Side-chain choices in a minibinder for a YgjP-like metallopeptidase

A tryptophan sits in a loop of the target, just after a lysine, a serine and an arginine. It marks one part of a broad site on a YgjP-like metallopeptidase domain-containing protein from Eubacteriales, paired here with a 93-residue minibinder. All structures and binding outcomes below are computer predictions, with no laboratory measurement behind them.

Target sequence: MQNIELIRSNRKTIAIEVTKDLRVIVRAPLKVSIKEINRFVGEKSDWIEKSLKKMQERANEAPKGKALSEQDIKLLVTRAKRILPPKVDKYAKIIGVDYNHITIRLQKSRWGSCSGKGNLNFNCLLMRAPEEIIDYVVVHELCHRLEMNHSDRFWAHVERVIPDYKERRKWLKEHGSELSYM

Starting binder: MVKLDFEDYLFYVDEKGRVITLVSDGWGGEDYGPSIHYAPPSPDDDVDEIVKDFIEDYKERRKDDGESEEELEDLREAIEKAVKEIFELAKKQ

Folding the sequences together gives this model.
């Protein structure tokens, strides 16, 4: 087991994580043998190799520039708190759903979320995207009030409001990482 | 194949009857490959202990995201429901 970081803890499951910085981390229970860990890692070797290749390709395409300052983030949060609630109210009426409340903060792993209770969260970095992308994320999270998954039915709800949602989703896939840099 | 899609998680039952969980890597969403594999628990394992693992791993991945304890509890409840559902589906296979 070379170049694999093993972390043992009080847990029930074995997890293999391939990170953005090309690390393979295995989290395992305290009492699971190294032989069993190696067997599971071996079973997933094709997935590990493919994941490392994907992360390497993303690293080769990473944007260049300065990360946003703490002051920049505070300004984005302030702007998002002004911009997003009216958009959410507008689209909630169009879609025909309610929601509970809105939280805005810096997030590194997603653009937004919607809990089963209707609590909406939005990443302040979204304020750096074109308005049509902001609208897409708002509609996406509100549609989770109708479907908590990403089935064909969920996408049908999104498409009814934003017929070109596929192009907007593609924009985020291609350019979303750039929003963290100047 | 028996599967359950929930937020960043895809739960499915593999051909050996094991529950496998795939977790997205965050950017660009819905078409990305898995970042984490979980070994399936035994049929006798406590669901609450399995959910604890998922929550601890989630907190580590998102430690800079500033989630409140209320938000983490809402997520815990949703994941617990999803895990129970996929285990019930796996037993019917």
């Amino acid at each position: 087991m070379q170049n694999i970081e093993l972390i043992r803890s009080n847990r029930k499951t074995i997890a293999i994580e391939v990170t953005k910085d090309l690390r393979v981390i295995v989290r395992a229970p305290l009492k699971v043998s190294i032989k069993e860990i190696n067997r599971f890692v071996g079973e997933k070797s094709d997935w590990i190799e493919k994941s490392l290749k994907k992360m390497q390709e993303r690293a080769n395409e990473a944007p260049k520039g300065k990360a946003l300052s703490e002051q920049d983030i505070k300004l984005l949060v302030t702007r998002a708190k002004r911009i997003l609630p009216p958009k959410v109210d507008k689209y909630a009426k169009i879609i025909g759903v309610d929601y509970n409340h809105i939280t805005i903060r810096l997030q590194k792993s997603r653009w937004g979320s919607c809990s089963g209770k209707g609590n909406l969260n939005f990443n302040c970095l979204l304020m750096r995207a074109p308005e049509e992308i902001i609208d897409y994320v708002v509609v996406h999270e509100l549609c989770h009030r109708l479907e908590m998954n990403h089935s064909d039915r969920f996408w049908a709800h999104v498409e009814r409001v934003i017929p070109d949602y596929k192009e907007r989703r593609k924009w985020l896939k291609e350019h979303g990482s750039e929003l963290s840099y100047m | 194949m028996v599967k359950l899609d929930f937020e960043d998680y895809l739960f499915y039952v593999d051909e050996k009857g094991r529950v496998i969980t795939l977790v997205s890597d965050g950017w660009g969403g819905e078409d990305y490959g898995p970042s984490i594999h979980y070994a399936p628990p035994s049929p006798d394992d406590d669901v609450d202990e399995i959910v604890k693992d998922f929550i601890e791993d989630y907190k580590e991945r998102r430690k800079d995201d500033g989630e409140s304890e209320e938000e983490l509890e809402d997520l815990r409840e949703a994941i617990e429901k999803a895990v129970k559902e996929i285990f019930e589906l796996a037993k019917k296979q």

Each step mutates the baseline, meaning the best design so far, which is replaced only by a variant that outranks it. Mutated residues belong to the binder, and the residues they touch belong to the target.

Step 1 changes Asp53 to Ser in helix 1. The aspartate lies against target Arg11 and hydrogen-bonds to the Thr13 side chain and the backbone of Lys12 and Thr13. The modelled interaction gets weaker. Serine keeps Arg11 and Lys12 but loses Thr13, probably because one short hydroxyl cannot replace a carboxylate's network.

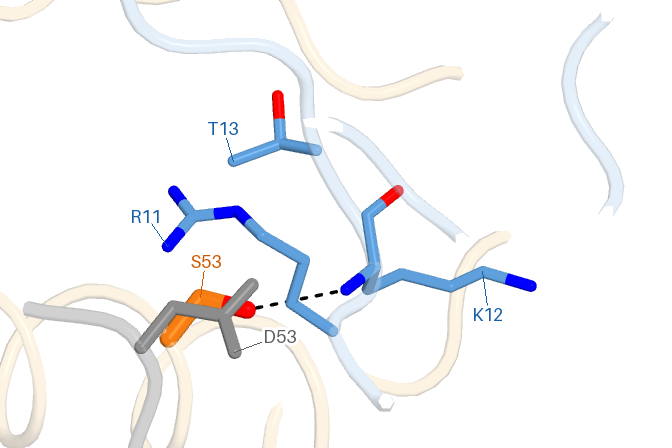
Asp53 to Ser, with the old side chain gray, the new one orange, and target Arg11, Lys12 and Thr13 blue. Dashes in these pictures mark polar contacts in a single prediction; the text goes by what most predictions agree on, which may be fewer bonds.

In step 2, Glu67 to Val replaces a loop residue that grazes target Arg105. The variant comes out ahead in the prediction and becomes the baseline. Valine makes no lasting contact, so the benefit may be indirect: nearby, binder Asp65 gains contact with Lys108, and binder Glu70 with Ser115.

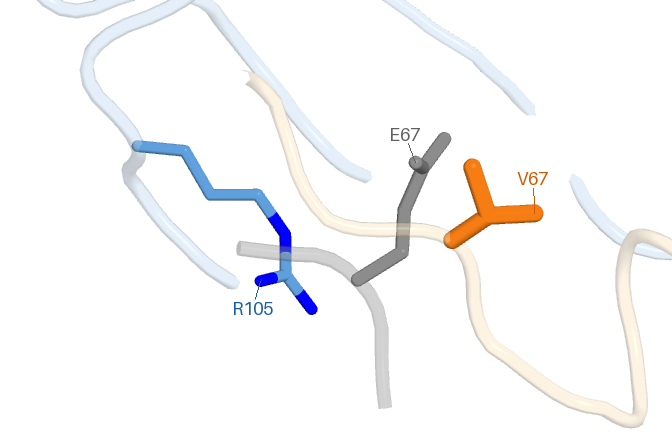
Glu67 to Val beside target Arg105.

Step 3, Asp65 to Gly, alters a loop residue that touches target Gln107 and hydrogen-bonds to Ser109 and the Lys108 backbone. The calculation disfavors it. Glycine holds none of these contacts, the binder shifts, and its backbone bonds to target Ile16 and Val18 disappear. The aspartate seems to help position the whole binder.

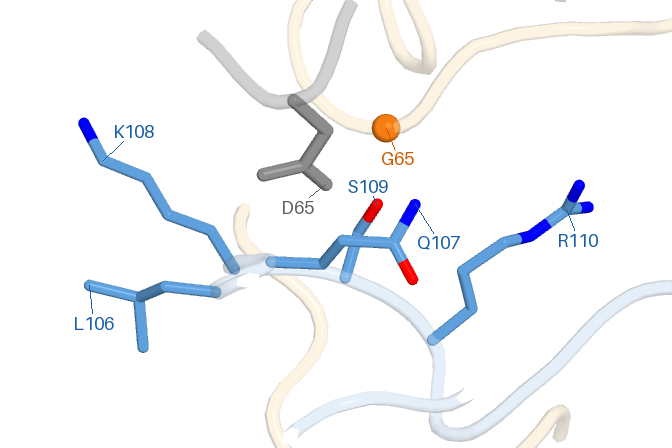
Asp65 to Gly beside target Gln107, Lys108 and Ser109.

Step 4 combines Trp27 to Met with Asp53 to Trp. Trp27 rests against target Trp111, His140 and Leu172, while Asp53 holds the Arg11 to Thr13 loop. The result is a far poorer predicted binder. The pose moves, Met27 lies along Ser109 to Trp111, and Trp53 keeps only Arg11. Lost aromatic packing and lost hydrogen bonds could both contribute.

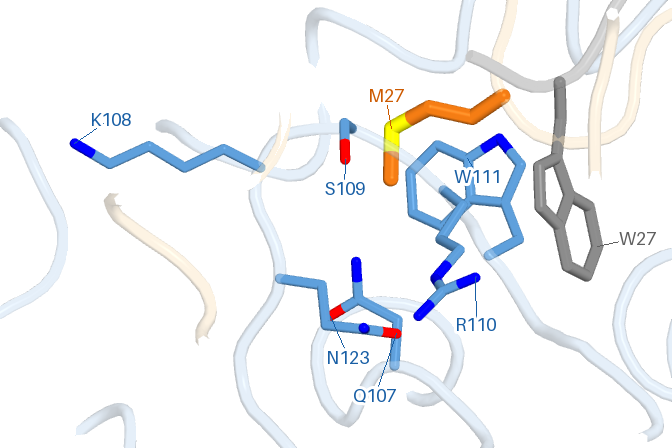
Trp27 to Met near target Ser109, Arg110 and Trp111, with the old binder laid onto the new pose.

Step 5 pairs Ile36 to Phe, on strand 4 against target Glu17, with Asp74 to Asn, in helix 2 against Ser115 and the Gly116 backbone. Together they are expected to hurt. Phenylalanine still touches Glu17, whereas asparagine has no steady partner. The missing carboxylate may matter, though the bulkier ring could share the blame.

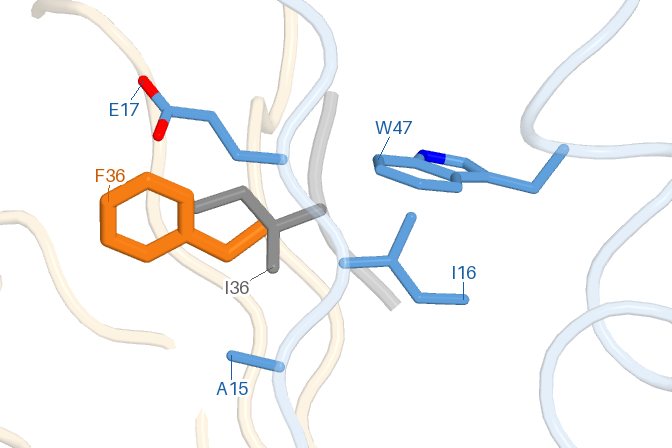
Ile36 to Phe near target Ala15, Ile16, Glu17 and Trp47.

Step 6 makes two mutations in helix 2, Glu70 to His and Asp74 to Gln. Glu70 hydrogen-bonds to target Ser115 and Asn119, and Asp74 to the Gly116 backbone. This variant falls behind in the prediction. His70 takes over the Gly116 bond and Gln74 touches Met148. Removing two acids near target Lys117 plausibly spoils the charge match.

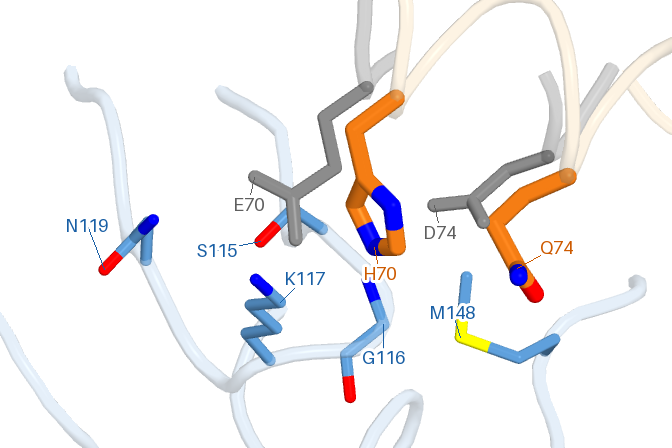
Glu70 to His and Asp74 to Gln with target Ser115, Gly116, Lys117, Asn119 and Met148.

Step 7 introduces Ile20 to His, on strand 3 without a steady partner, and Gly28 to Asp, in a loop that brushes target Lys173. The modelled interaction gets stronger, and both are carried forward. His20 only skims Lys44, but Asp28 lies against Trp155 and forms a salt bridge with Arg169. That charge pair is a plausible cause, although neither mutation is tested alone.

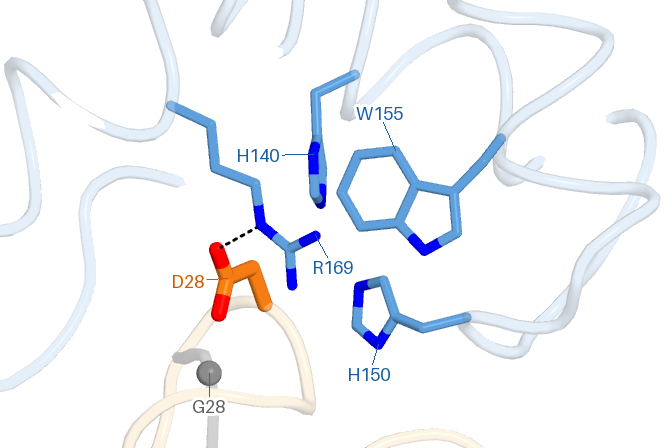
Gly28 to Asp near target Trp155 and Arg169, with the old binder laid onto the new pose.

Step 8 changes Trp27 to Tyr and Arg62 to Tyr. Trp27 now sits in a pocket lined by target Trp111, Tyr136, Val137, His140 and Leu172, hydrogen-bonding to Glu141 and the Gly112 backbone. Arg62, in helix 1, lies near the similarly charged Arg110. The calculation strongly disfavors the pair. Tyr62 touches Ser109 and Arg110, but Tyr27 retains only Trp111, suggesting that the smaller ring cannot stand in for the indole.

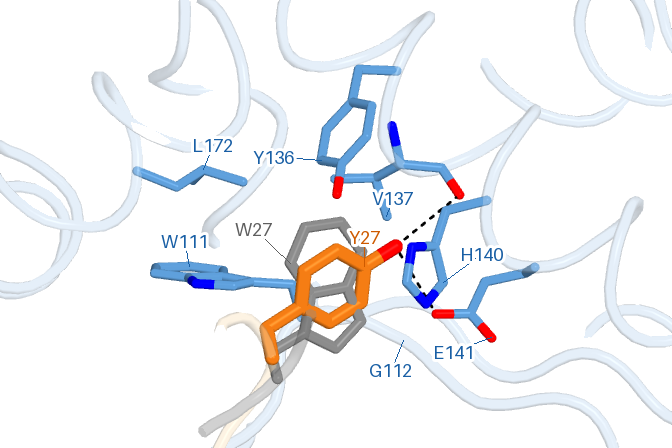
Trp27 to Tyr among target Trp111, Tyr136, Val137, His140, Glu141 and Leu172.

In step 9, Arg62 to Lys, beside target Arg110, accompanies Gly66 to Asp, in a loop just within reach of Arg105. The variant is a poorer predicted binder. Lys62 hydrogen-bonds to Ser109 and Asp66 forms a salt bridge with Arg105, gains that do not explain the result. The loop may need glycine's flexibility.

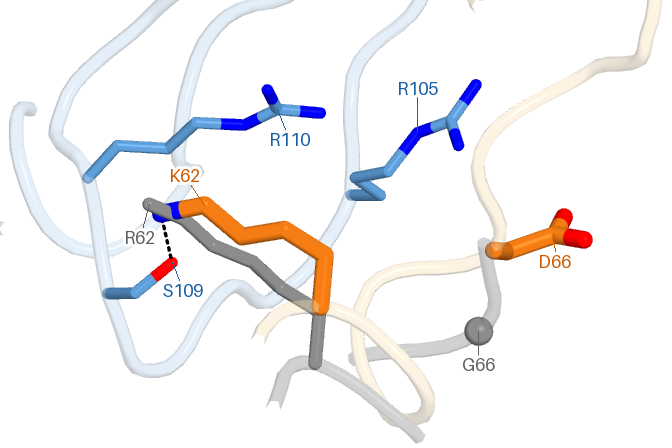
Arg62 to Lys and Gly66 to Asp with target Arg105, Ser109 and Arg110.

Step 10 brings Ser35 to Arg and Ala78 to Asp. Ser35 pairs the backbone of strand 4 with target Val18, while Ala78 in helix 2 has no regular contact. The calculation favors this variant, which becomes the baseline. Arg35 keeps the pairing, forms a salt bridge with Glu17 and lies against Val18, Lys20 and Met55. Asp78 hydrogen-bonds to the Gly116 backbone. Together these additions apparently outweigh the arginine's closeness to positive Lys20 and Arg58.

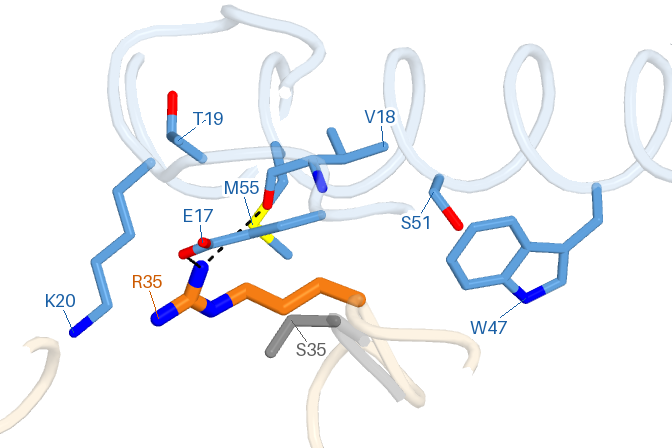
Ser35 to Arg among target Glu17, Val18, Lys20 and Met55.

Step 11 tests His20 to Asp with His37 to Phe. His20 skims target Lys44, and His37 on strand 4 pairs with the Ile16 backbone while touching Phe40, Lys44 and Trp47. The modelled interaction weakens. Phe37 keeps all but Phe40, and Asp20 finds no partner. Binder Tyr32 also loses contacts, so the cause is hard to place.

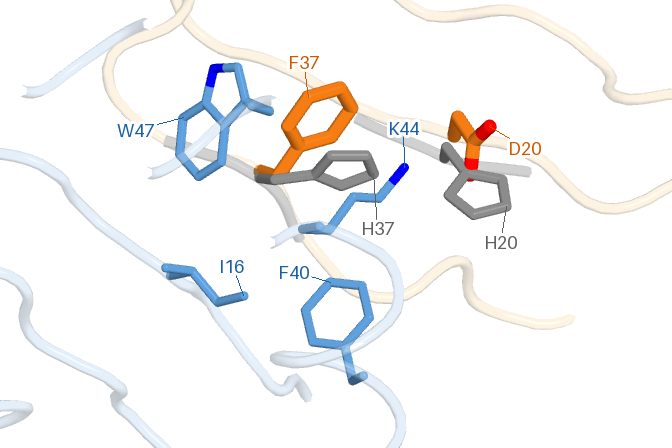
His37 to Phe and His20 to Asp with target Ile16, Phe40, Lys44 and Trp47.

Step 12 joins Asp28 to Tyr, at the contact with target Trp155 and Arg169, and Ile36 to Val, against Glu17. Predicted binding is about the same, so the baseline stays. Valine keeps Glu17. Tyr28 turns to Trp111, His140 and Glu141, while binder Trp27 loses Tyr136 and His140. Gains and losses seem to cancel.

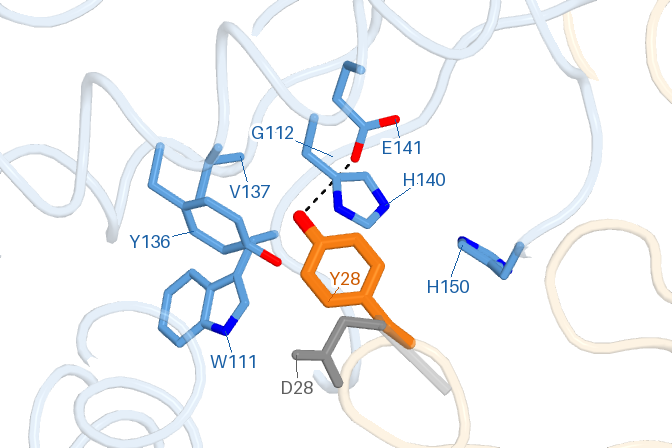
Asp28 to Tyr near target Trp111, His140 and Glu141.

Step 13 makes Ile36 to Lys and Ala39 to Met. Ile36 touches target Glu17, and Ala39, just past strand 4, pairs with the Ile14 backbone and touches Phe40. The mutations are expected to hurt. Those contacts survive and methionine adds Glu36, so nothing local explains the outcome. Farther away, binder Tyr32 loses much of its packing.

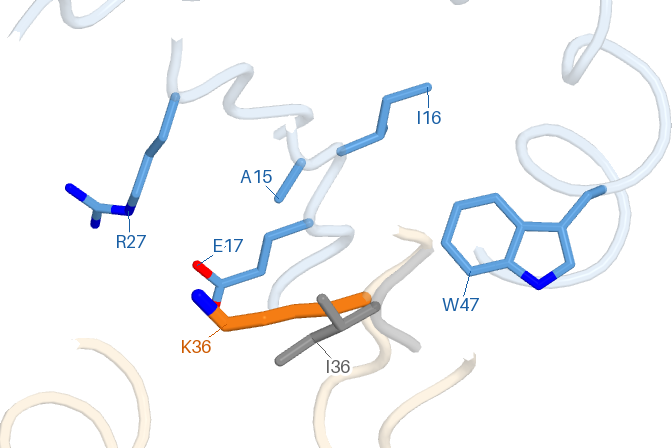
Ile36 to Lys near target Glu17, Arg27 and Trp47.

Step 14 changes Tyr32 to Glu and Asp74 to Glu. The loop tyrosine lies along a target helix at Lys54, Met55, Glu57 and Arg58 and hydrogen-bonds to Glu61. Asp74 now bonds to Ser115 and Asn119. The variant comes out far behind in the prediction. Glu74 preserves those bonds, but Glu32 holds only Arg58. A salt bridge there probably cannot replace the ring's broad contact, though the two mutations are not separated.

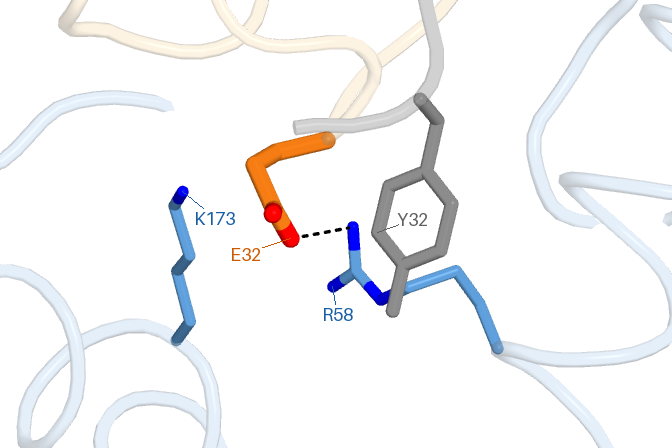
Tyr32 to Glu with target Arg58 and Lys173, the old binder laid onto the new pose.

Step 15, Asp53 to Tyr, revisits the residue bonded to target Lys12 and Thr13. The modelled interaction gets much weaker. Tyrosine touches only Arg11. Like serine and tryptophan, it loses Thr13, which suggests that this loop needs a compact carboxylate to accept its hydrogen bonds.

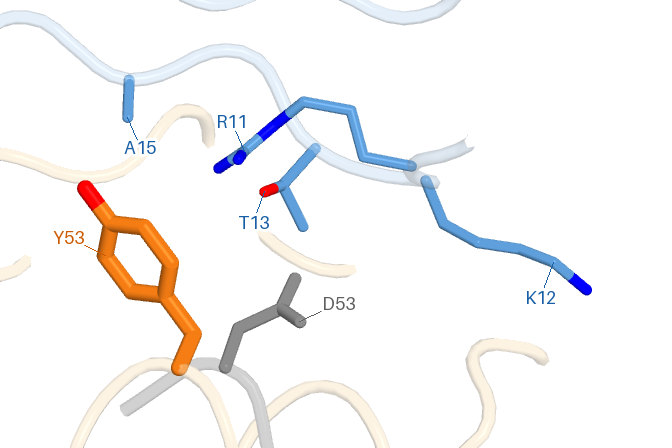
Asp53 to Tyr beside target Arg11, Lys12 and Thr13.

Step 16 combines Asp8 to Glu with Glu70 to Lys. Asp8, in a loop, forms a salt bridge with target Arg110, and Glu70 by now only grazes His101 and Asn119. The prediction is essentially level, and the baseline stands. Glu8 keeps the bridge and Lys70 remains peripheral, which may be why the charge reversal is tolerated.

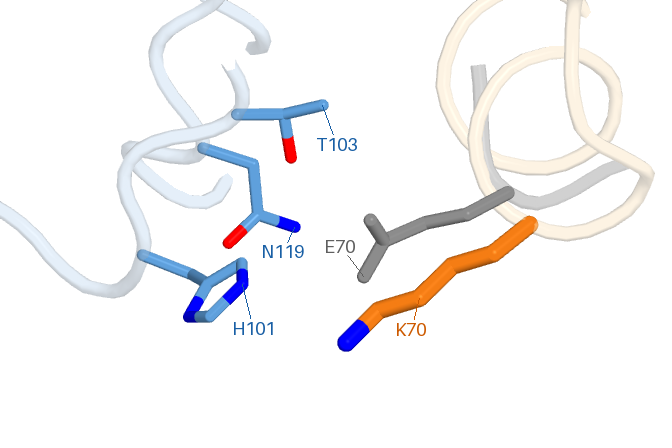
Glu70 to Lys near target His101, Thr103 and Asn119.

The best design is the one from step 10, a far better predicted binder than the start. It carries Ile20 to His, Gly28 to Asp, Ser35 to Arg, Glu67 to Val and Ala78 to Asp.

Final binder: MVKLDFEDYLFYVDEKGRVHTLVSDGWDGEDYGPRIHYAPPSPDDDVDEIVKDFIEDYKERRKDDGVSEEELEDLREDIEKAVKEIFELAKKQ

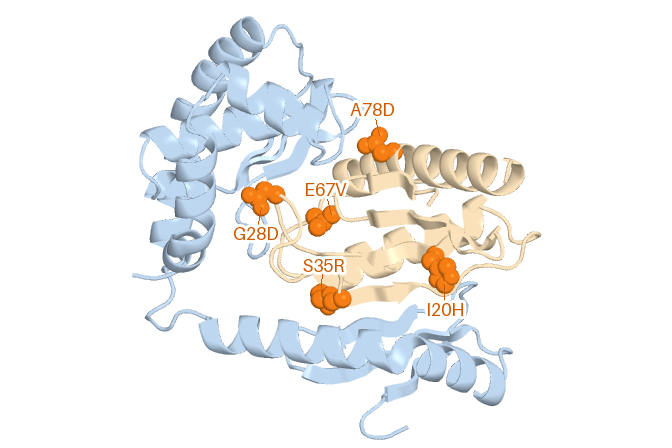
The final complex, with the target pale blue, the binder pale orange and the side chains that differ from the start as orange spheres.

Against this target, the predictions favor a binder whose backbone at positions 35, 37 and 39 pairs with target Val18, Ile16 and Ile14. Single mutations support aspartates at binder positions 53 and 65, each hydrogen-bonded to a target loop, and valine over glutamate at 67. Paired mutations point, less certainly, to tryptophan at 27 for the pocket by target Trp111, tyrosine at 32 for the target helix, arginine at 35 facing Glu17, and acids at 74 and 78 near Ser115 and Gly116. Aspartate at 28 suits target Arg169, though a variant with tyrosine there does about as well.

The calculations disfavor serine or large rings at binder position 53 and glycine at 65, along with variants that replace the aromatic residues at 27 or 32 or neutralize position 74. They also caution against trading broad packing for a single salt bridge.